Mutating a minibinder against a bacterial response regulatory domain

The target is a bacterial response regulatory domain-containing protein.

Target sequence: MLLSQKESLTILIIDDEHLILDIVSEMLNFLNHRAIVTSSAHDGIELFKQKRNEIDAIIVDLIMPDMNGKECYEELRKIDPHIPIVLSTGISDAGSKEGLKNLDVLGFLEKPYTLPQLESILNKIKTADS

Starting binder sequence: DELDPEEEERVKENIEILLQFILGMLELPGLPEEFIEELEDLLDDALDTYDDYEELEESGDPKAMLKAIQRQIKRIVEKLKSIIRKMARAARAQ

Co-folded model of the target and the binder:
């Protein structure tokens, strides 16, 4: 009963930590969803421009060397004003959500993403009128 | 012949990330006991790896030890991925 067999989603993950990308891809596959992973904000934005119609939602890390997550969010919104976006927060970012509460995001995920947290976000994506 | 500070820091970060993923998996409700045991064994491996990292600069050969730590991290990642795939198969058999 942990796996949904309904709709398979394609999730774009933008995070500069390769270990995160590797493990979360396996977690998405466990939940019968597909991951497209990118290790920089610029690569993620460019890939989204190219594959927009294939991507159902985006998980983007708040802290990346080339561009912070708020800036990345703003670039992604220029491309698609409606796609579900989830912001990923690091261990030390517990208070940083205050400056981000006005953004149109589906939610926040504190790293590391647990399977229940990921499944909860995926269910929200499936039920949204996107 | 001295350690690269950026490589050393990246290794530390990867161990910390692994610890967080393993602990997060252990928080899943209703895990079968066999997967709890596998995850706890993996947590012990990751904690041992972190201890090795803390002793890195006091070892007899820090460069060789850093490479051994990197190999251990890769093994732990592959074991974690294997556990996740086993959990997926078990869930589908339901």
């Amino acid at each position: 009963m942990l796996l949904s067999q309904k709709e398979s989603l394609t999730i774009l993950i933008i995070d500069d930590e390769h270990l995160i990308l590797d493990i979360v891809s396996e977690m998405l596959n466990f939940l019968n969803h597909r991951a497209i992973v990118t290790s920089s904000a610029h690569d993620g934005i460019e890939l989204f421009k190219q594959k927009r119609n294939e991507i159902d939602a985006i998980i983007v890390d708040l802290i990346m060397p080339d561009m912070n997550g708020k800036e990345c969010y703003e670039e992604l919104r220029k491309i698609d004003p409606h796609i579900p976006i989830v912001l990923s927060t690091g261990i030390s970012d517990a208070g940083s959500k205050e400056g981000l509460k006005n953004l149109d995001v589906l939610g926040f995920l504190e790293k590391p993403y647990t399977l229940p947290q990921l499944e909860s976000i995926l269910n929200k994506i499936k039920t949204a009128d996107s | 012949d001295e350690l690269d500070p950026e490589e050393e820091e990246r290794v530390k970060e990867n161990i910390e990330i692994l610890l967080q993923f393993i602990l997060g998996m252990l928080e899943l409700p209703g895990l079968p006991e066999e997967f709890i045991e596998e995850l706890e064994d993996l947590l012990d491996d990751a904690l041992d790896t972190y201890d090795d990292y803390e002793e890195l600069e006091e070892s007899g050969d820090p460069k060789a030890m850093l490479k051994a730590i990197q190999r251990q991290i890769k093994r732990i990642v592959e074991k974690l991925k294997s556990i996740i795939r086993k959990m997926a198969r078990a869930a589908r058999a339901q």

All structures and binding changes described here are computed predictions, not experimental observations.

Round 1 makes F21D/I84V in the starting binder, and the predicted result is far worse. The model finds no reliable placement for the mutant. Before the change, Phe21 in the binder's first helix lies against the target's Leu19, Ile20, Ile23, Met27 and Pro112, while Ile84 in its third helix meets the target's Glu26 and Phe30. Burying a charged aspartate among nonpolar side chains is the likely cost, though shortening residue 84 may contribute.

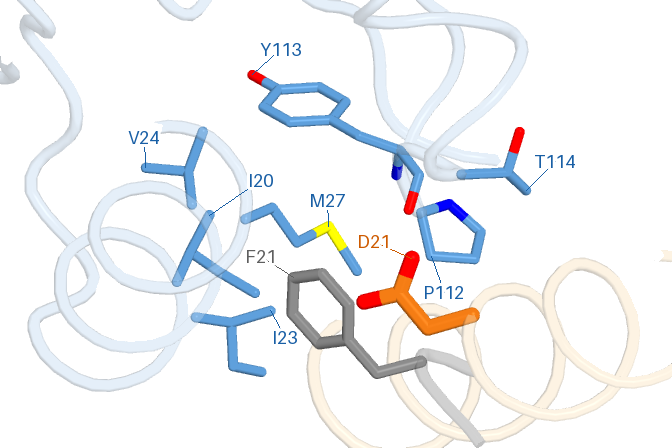
F21D, with the old side chain in gray, the new one in orange and target residues, including Ile23, Met27 and Pro112, in blue. Only one of the repeated predictions is pictured each time, with dashes for its possible hydrogen bonds; the discussion ignores those that don't recur across predictions.

Following N14Q/K81Q in round 2, the complex shows greatly improved predicted binding, and this design becomes the current lead. Binder Asn14 rested on the target's Leu19, whereas the longer glutamine hydrogen-bonds to the target's Glu17. Binder Lys81 gives up a salt bridge with the target's Asp22, but Gln81 bonds to that residue's backbone and stays against Glu26. A close approach between like charges, binder Glu13 and target Glu17, also disappears. Neutral amides seem to suit this acidic stretch, although neither mutation can be credited alone.

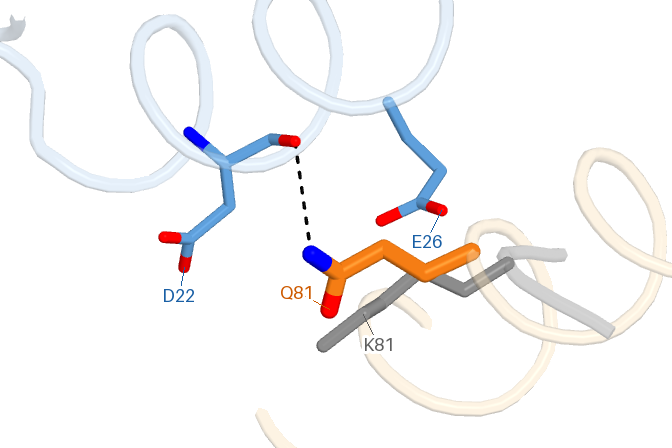
K81Q beside the target's Asp22 and Glu26.

In round 3, the binder bearing R10Y/F21W/G24N/Q81Y is predicted to engage the target far less tightly than the current lead. No trustworthy pose emerges. Tryptophan may crowd the nonpolar site that binder Phe21 occupied, and Tyr81 may be unable to reproduce the bond to the target's Asp22. Binder Arg10 and Gly24 had little or no contact, but both mutations change the side chain substantially, so the cause stays open.

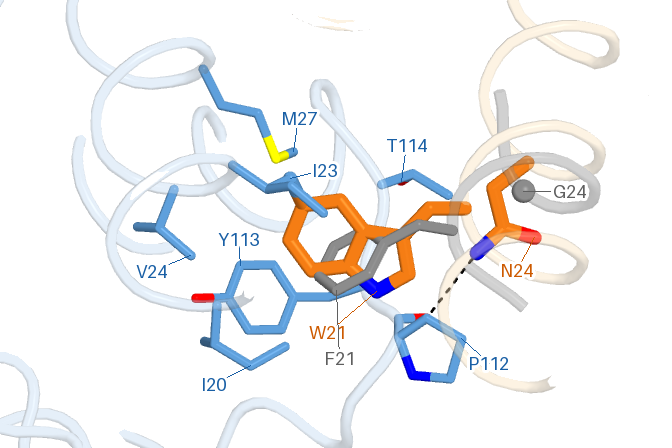
F21W and G24N, shown with the target's Ile20, Ile23, Met27 and Pro112.

With I17F/L18I present in round 4, the binder's hold is expected to loosen. Binder residues 17 and 18 both leave the target's Leu19. Ile18 moves to the target's Ile23, and Phe17 spreads across Ile20, Ile23, Val24, Met27 and Lys111 through Tyr113. Meanwhile, binder Phe21 loses the target's Ile20 and Pro112. The two binder rings may be competing for one surface, so the broad reach of the new ring brings no net gain.

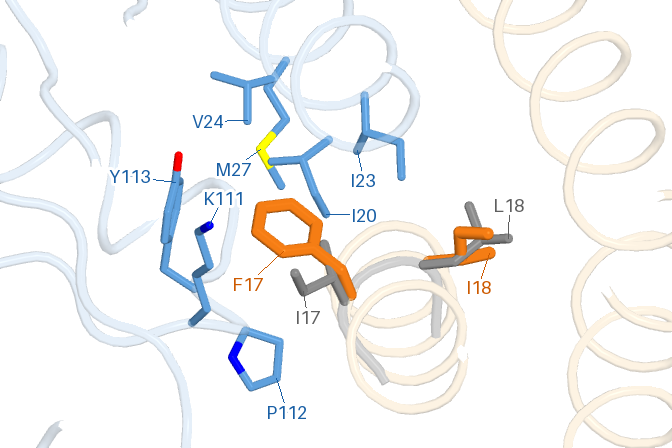
I17F and L18I, with the old binder laid onto the new pose, near the target's Ile20, Ile23 and Pro112.

Round 5 tries Q14N/F21E/I73S/A88I, and the prediction is, in short, much worse. The complex cannot be modelled with confidence. Glu21 puts an acid where the binder's ring met the target's Ile20, Ile23 and Met27, echoing round 1, and Asn14 reverses the change that reached the target's Glu17. The other mutations alter binder residues beside the target's Leu19 and Phe30, and may share the blame.

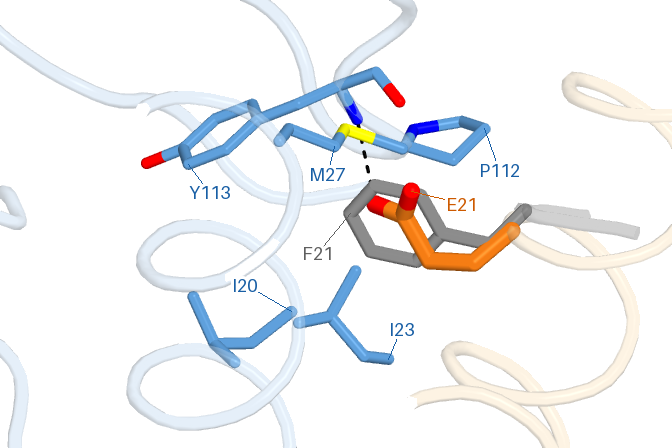
F21E with the target's Ile20, Ile23, Met27, Pro112 and Tyr113.

After Q20L/V77Y in round 6, predicted binding is severely impaired. Again there is no dependable pose. Binder Gln20 had leaned on the target's Pro112, and Val77, in the third helix, on the target's Leu19 and Asp22. A tyrosine may be too bulky for that close approach between helices, though the loss of a polar group at binder position 20 could also matter.

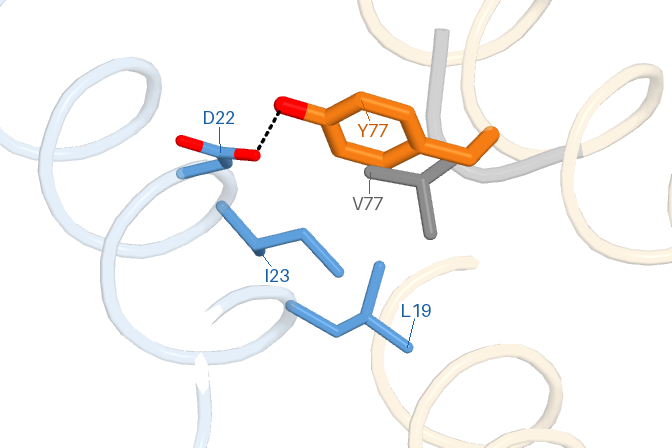
V77Y beside the target's Leu19, Asp22 and Ile23.

The round 7 binder, carrying R10E/L18V/Q20G/F21L, is predicted to bind less tightly than the current lead. Binder Leu21 keeps the target's Ile23 and Met27 but no longer reaches Ile20 or Pro112, and Gly20 only grazes that proline. Binder Val18 still meets the target's Leu19, while Glu10 brings a negative charge near the target's Glu17. Binder Gln81 also loses its backbone hydrogen bond. Thinner packing and charge repulsion are both plausible causes.

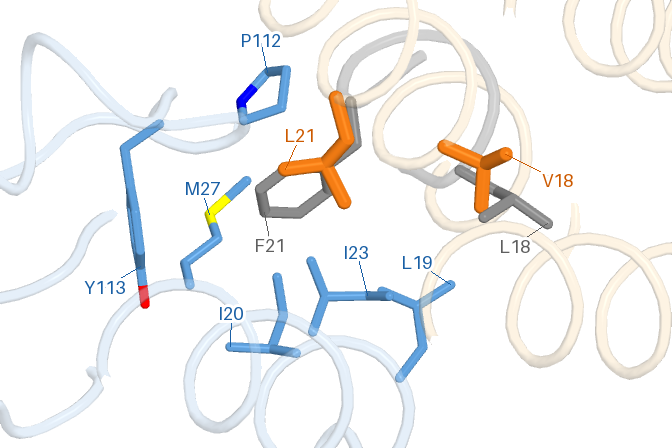
F21L and L18V, with the target's Leu19, Ile20, Ile23 and Met27.

Given I17L/M25P/I73V/V77I in round 8, the modelled hold loosens drastically. The binder has no convincing position on the target. Three of the mutations are conservative swaps at binder residues near the target's Leu19. The fourth replaces binder Met25, which touched the target's Leu115, with proline. Because proline lacks the backbone hydrogen that a helix uses for bonding, distortion of the first helix is my main suspect.

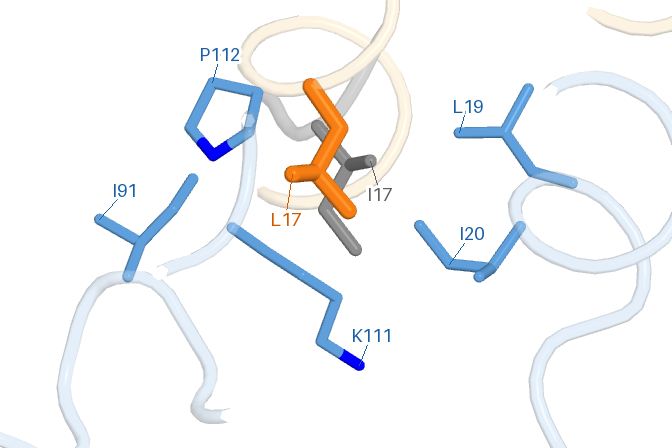
I17L among the target's Leu19, Ile20, Ile91, Lys111 and Pro112.

If I had to sum up the prediction for round 9's E33Q/A68K/I73V/V77S in a word, it would be better, and the design becomes the current lead. Binder Val73 now sits against the target's Leu19, which Ile73 only brushed. Binder Ser77 makes lighter contact than valine did, and Ile17 regains the target's Ile20. Smaller side chains may let the helices settle differently, even though Gln81 loses its hydrogen bond and Ile84 leaves the target's Phe30. Binder residues 33 and 68 make no lasting contact, but their added net positive charge could help against an acidic target.

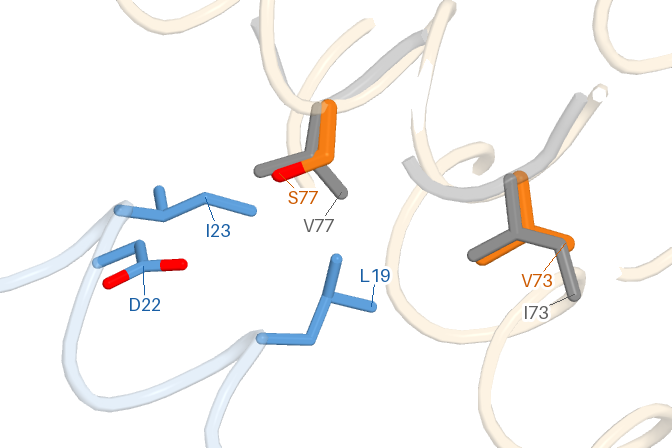
V77S and I73V next to the target's Leu19, Asp22 and Ile23.

Following Q20T/A88F in round 10, the complex shows weaker predicted binding. Binder residue 20 still meets the target's Pro112, and residue 88 still meets the target's Phe30. What disappears is a hydrogen bond from binder Arg92 to the backbone of the target's Asn29. The large ring at position 88 may push the end of the third helix away, but this pair does not isolate that effect.

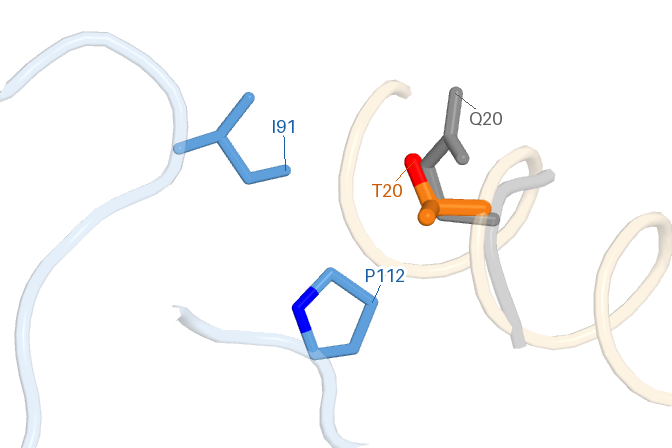
Q20T with the target's Ile91 and Pro112.

In round 11, the binder bearing L18I/F21V/M25A/R92N is expected to engage the target much less tightly than the current lead. Ile18 keeps the target's Leu19, but the other mutations all shorten the binder's reach. Val21 retains only the target's Ile23, Ala25 scarcely reaches Leu115, and Asn92 loses the bond to Asn29. Binder Leu80 also comes off the target's Ile23. Although binder Ile17 picks up the target's Pro112, that apparently cannot offset losses across both helices.

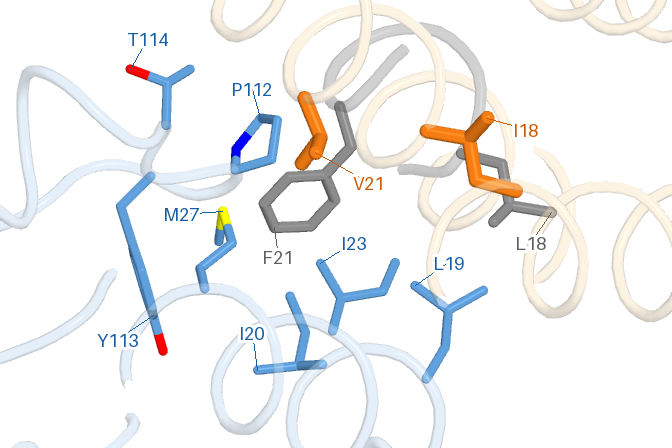
F21V and L18I, shown with the target's Leu19, Ile20, Ile23 and Met27.

With Q14R/L28N in round 12, the predicted hold stays about the same, and the current lead is retained. Binder Arg14 replaces the hydrogen bond to the target's Glu17 with a salt bridge and remains against Leu19. In the binder's loop, Asn28 only skims the target's Leu115 and Pro116, which leucine contacted more fully. A gain may cancel a loss, or both effects may be small.

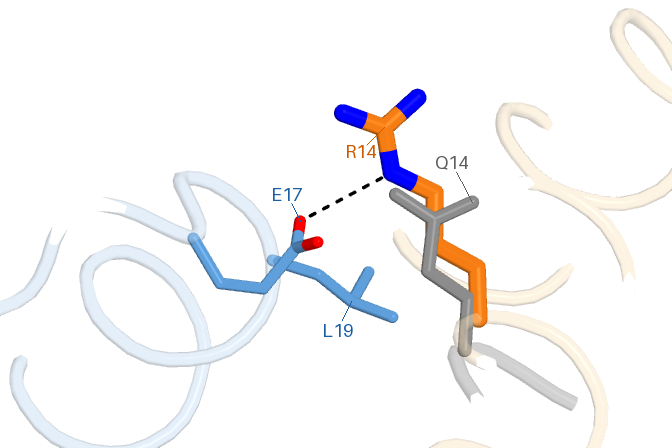
Q14R beside the target's Glu17 and Leu19.

For M65E/R89A in round 13, the one-word prediction is neutral, and neither mutation is kept. Both binder positions lie in the third helix and make no consistent contact with the target before or after. The pair makes the binder more negative with little effect, which argues against overall charge as a simple explanation for round 9.

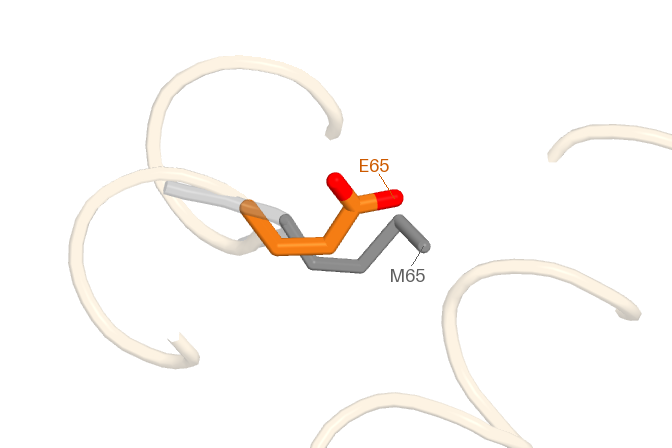
M65E, with no target residue close enough to be drawn.

Following I17F/F21V in round 14, predicted binding improves, making this the current lead. Binder Phe17 extends from the target's Ile20 to Ile23 and Pro112, while Val21 withdraws from Ile20 and Pro112 but keeps Ile23 and Met27. Binder Ser77 also settles onto the target's Leu19. Each mutation appeared earlier in an unfavorable set. Together they move the ring one helical turn, suggesting that this surface suits one aromatic side chain with a smaller nonpolar neighbor.

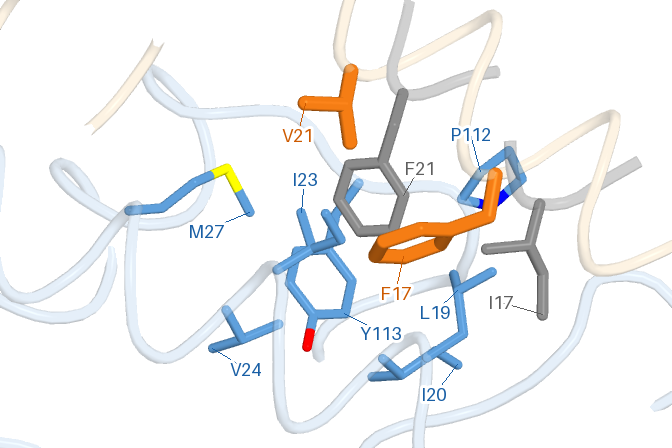
I17F and F21V, with the target's Ile20, Ile23, Met27 and Pro112.

The round 15 binder, with R10N/L28K/L80V/R85Y, is predicted to hold the target far less tightly than the current lead. Its placement is too uncertain to read contacts from. The mutations remove binder Arg10 and Arg85, which formed salt bridges with the target's Glu17 and Glu26, respectively. They also shorten the side chain facing the target's Ile23 and put a charge beside its Leu115. Any of these could contribute.

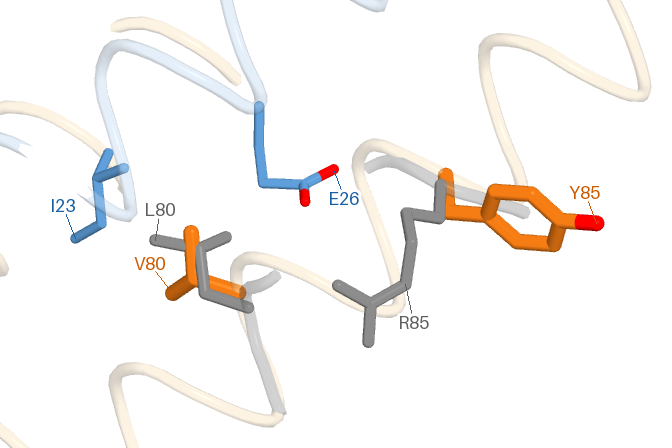
R85Y and L80V near the target's Ile23 and Glu26.

Provided Q20T/A91K is present, as in round 16, the hold is expected to tighten, and this design becomes the current lead. Binder Thr20 keeps the target's Pro112 and trades Thr114 for Tyr113. Binder Ala91 had no stable contact, but lysine is long enough to lie against the target's Phe30 and hydrogen-bond to its backbone. Since Q20T also appeared in the unfavorable round 10, Lys91 is the more tempting explanation, though the surrounding sequence has changed too.

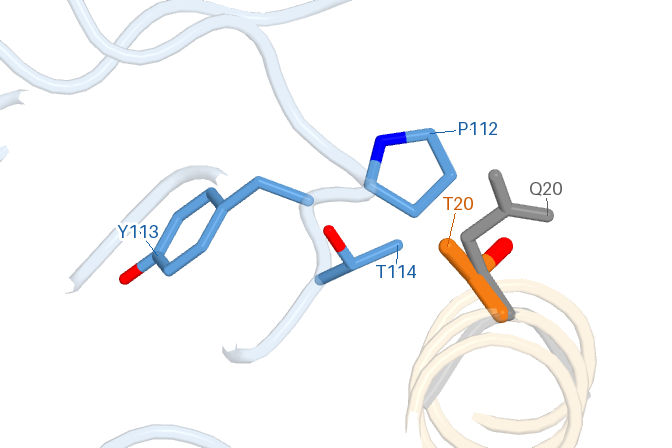
Q20T beside the target's Pro112, Tyr113 and Thr114.

Round 17's Q70K/I84L is, in a word, neutral in the model, so the current lead stands. Binder Leu84 meets the target's Glu26 and Met27 just as isoleucine did, and binder residue 70 stays out of steady contact. Position 84 appears to accept either branching pattern at this size.

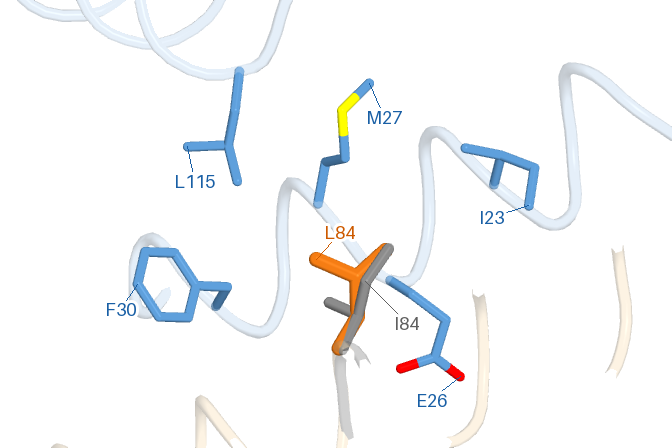
I84L with the target's Ile23, Glu26, Met27 and Phe30.

After F17L/L80Y in round 18, the complex shows sharply impaired predicted binding. Binder Leu17 keeps the target's Ile20, Ile23 and Pro112 and adds Leu19, but loses Tyr113. Binder Tyr80 still touches the target's Ile23, yet Thr20 leaves the target's Tyr113, Ser77 leaves Leu19, and Ile84 shifts from Met27 to Phe30. Losing one ring and wedging in another may disturb the fit, but the contacts only partly explain so large a drop.

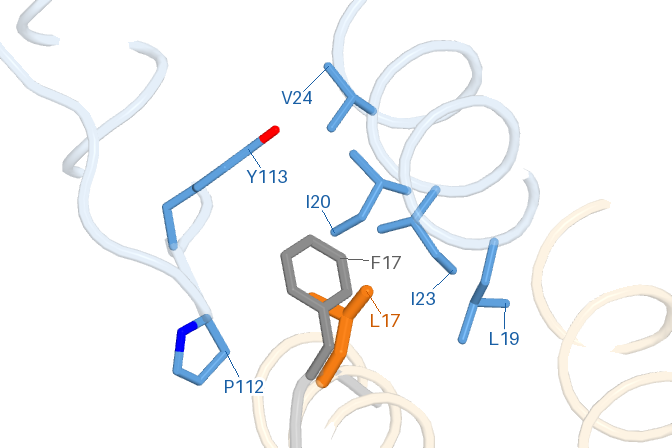
F17L among the target's Leu19, Ile20, Ile23, Pro112 and Tyr113.

In round 19, the binder bearing T20W/I84V is predicted to engage the target less tightly than the current lead. Binder Trp20 covers the target's Pro112 through Thr114 and hydrogen-bonds to the proline's backbone, while the shorter Val84 keeps Glu26 but loses Met27. That lost nonpolar contact may outweigh the gains, or tryptophan may carry a cost that its contacts do not reveal.

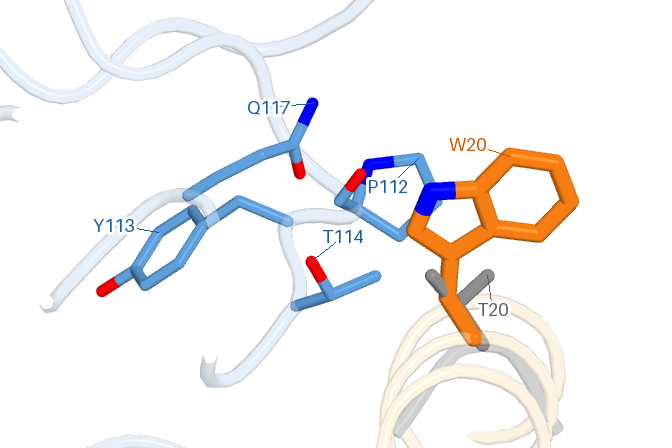
T20W beside the target's Pro112, Tyr113, Thr114 and Gln117.

The best design is the one from round 16, which carries N14Q/I17F/Q20T/F21V/E33Q/A68K/I73V/V77S/K81Q/A91K. It has a confidently modelled interface and is predicted to bind far better than the starting binder.

Final binder sequence: DELDPEEEERVKEQIEFLLTVILGMLELPGLPQEFIEELEDLLDDALDTYDDYEELEESGDPKAMLKKIQRQVKRISEKLQSIIRKMARAKRAQ

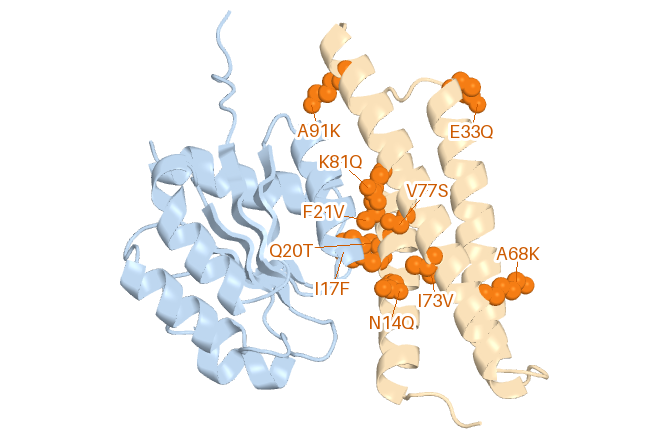
The final complex, with the target in pale blue, the binder in pale orange and side chains that differ from the start as orange spheres.

The predictions favor a closely fitted nonpolar center over the target's Ile20, Ile23, Met27 and Pro112. On the binder, that means phenylalanine at 17 paired with valine at 21, leucine at 18 and 80, and isoleucine or leucine at 84. Small residues suit binder position 77, by the target's Leu19, and position 88, by its Phe30, while threonine or glutamine serves at 20.

Around that center, the predictions favor long polar or basic side chains. The binder's Arg10, with glutamine or arginine at 14, addresses the target's Glu17, and its Gln81 and Arg85 face the target's Asp22 and Glu26. Binder Lys91 and Arg92 reach the backbone of the target's Phe30 and Asn29.

The predictions disfavor designs with an acid at binder position 10 or 21, proline at 25, rings at both 17 and 21, tyrosine at 77 or 80, or valine at 84. Each of these was tried alongside other mutations, so they are warnings rather than isolated effects, and neighboring positions are best designed together.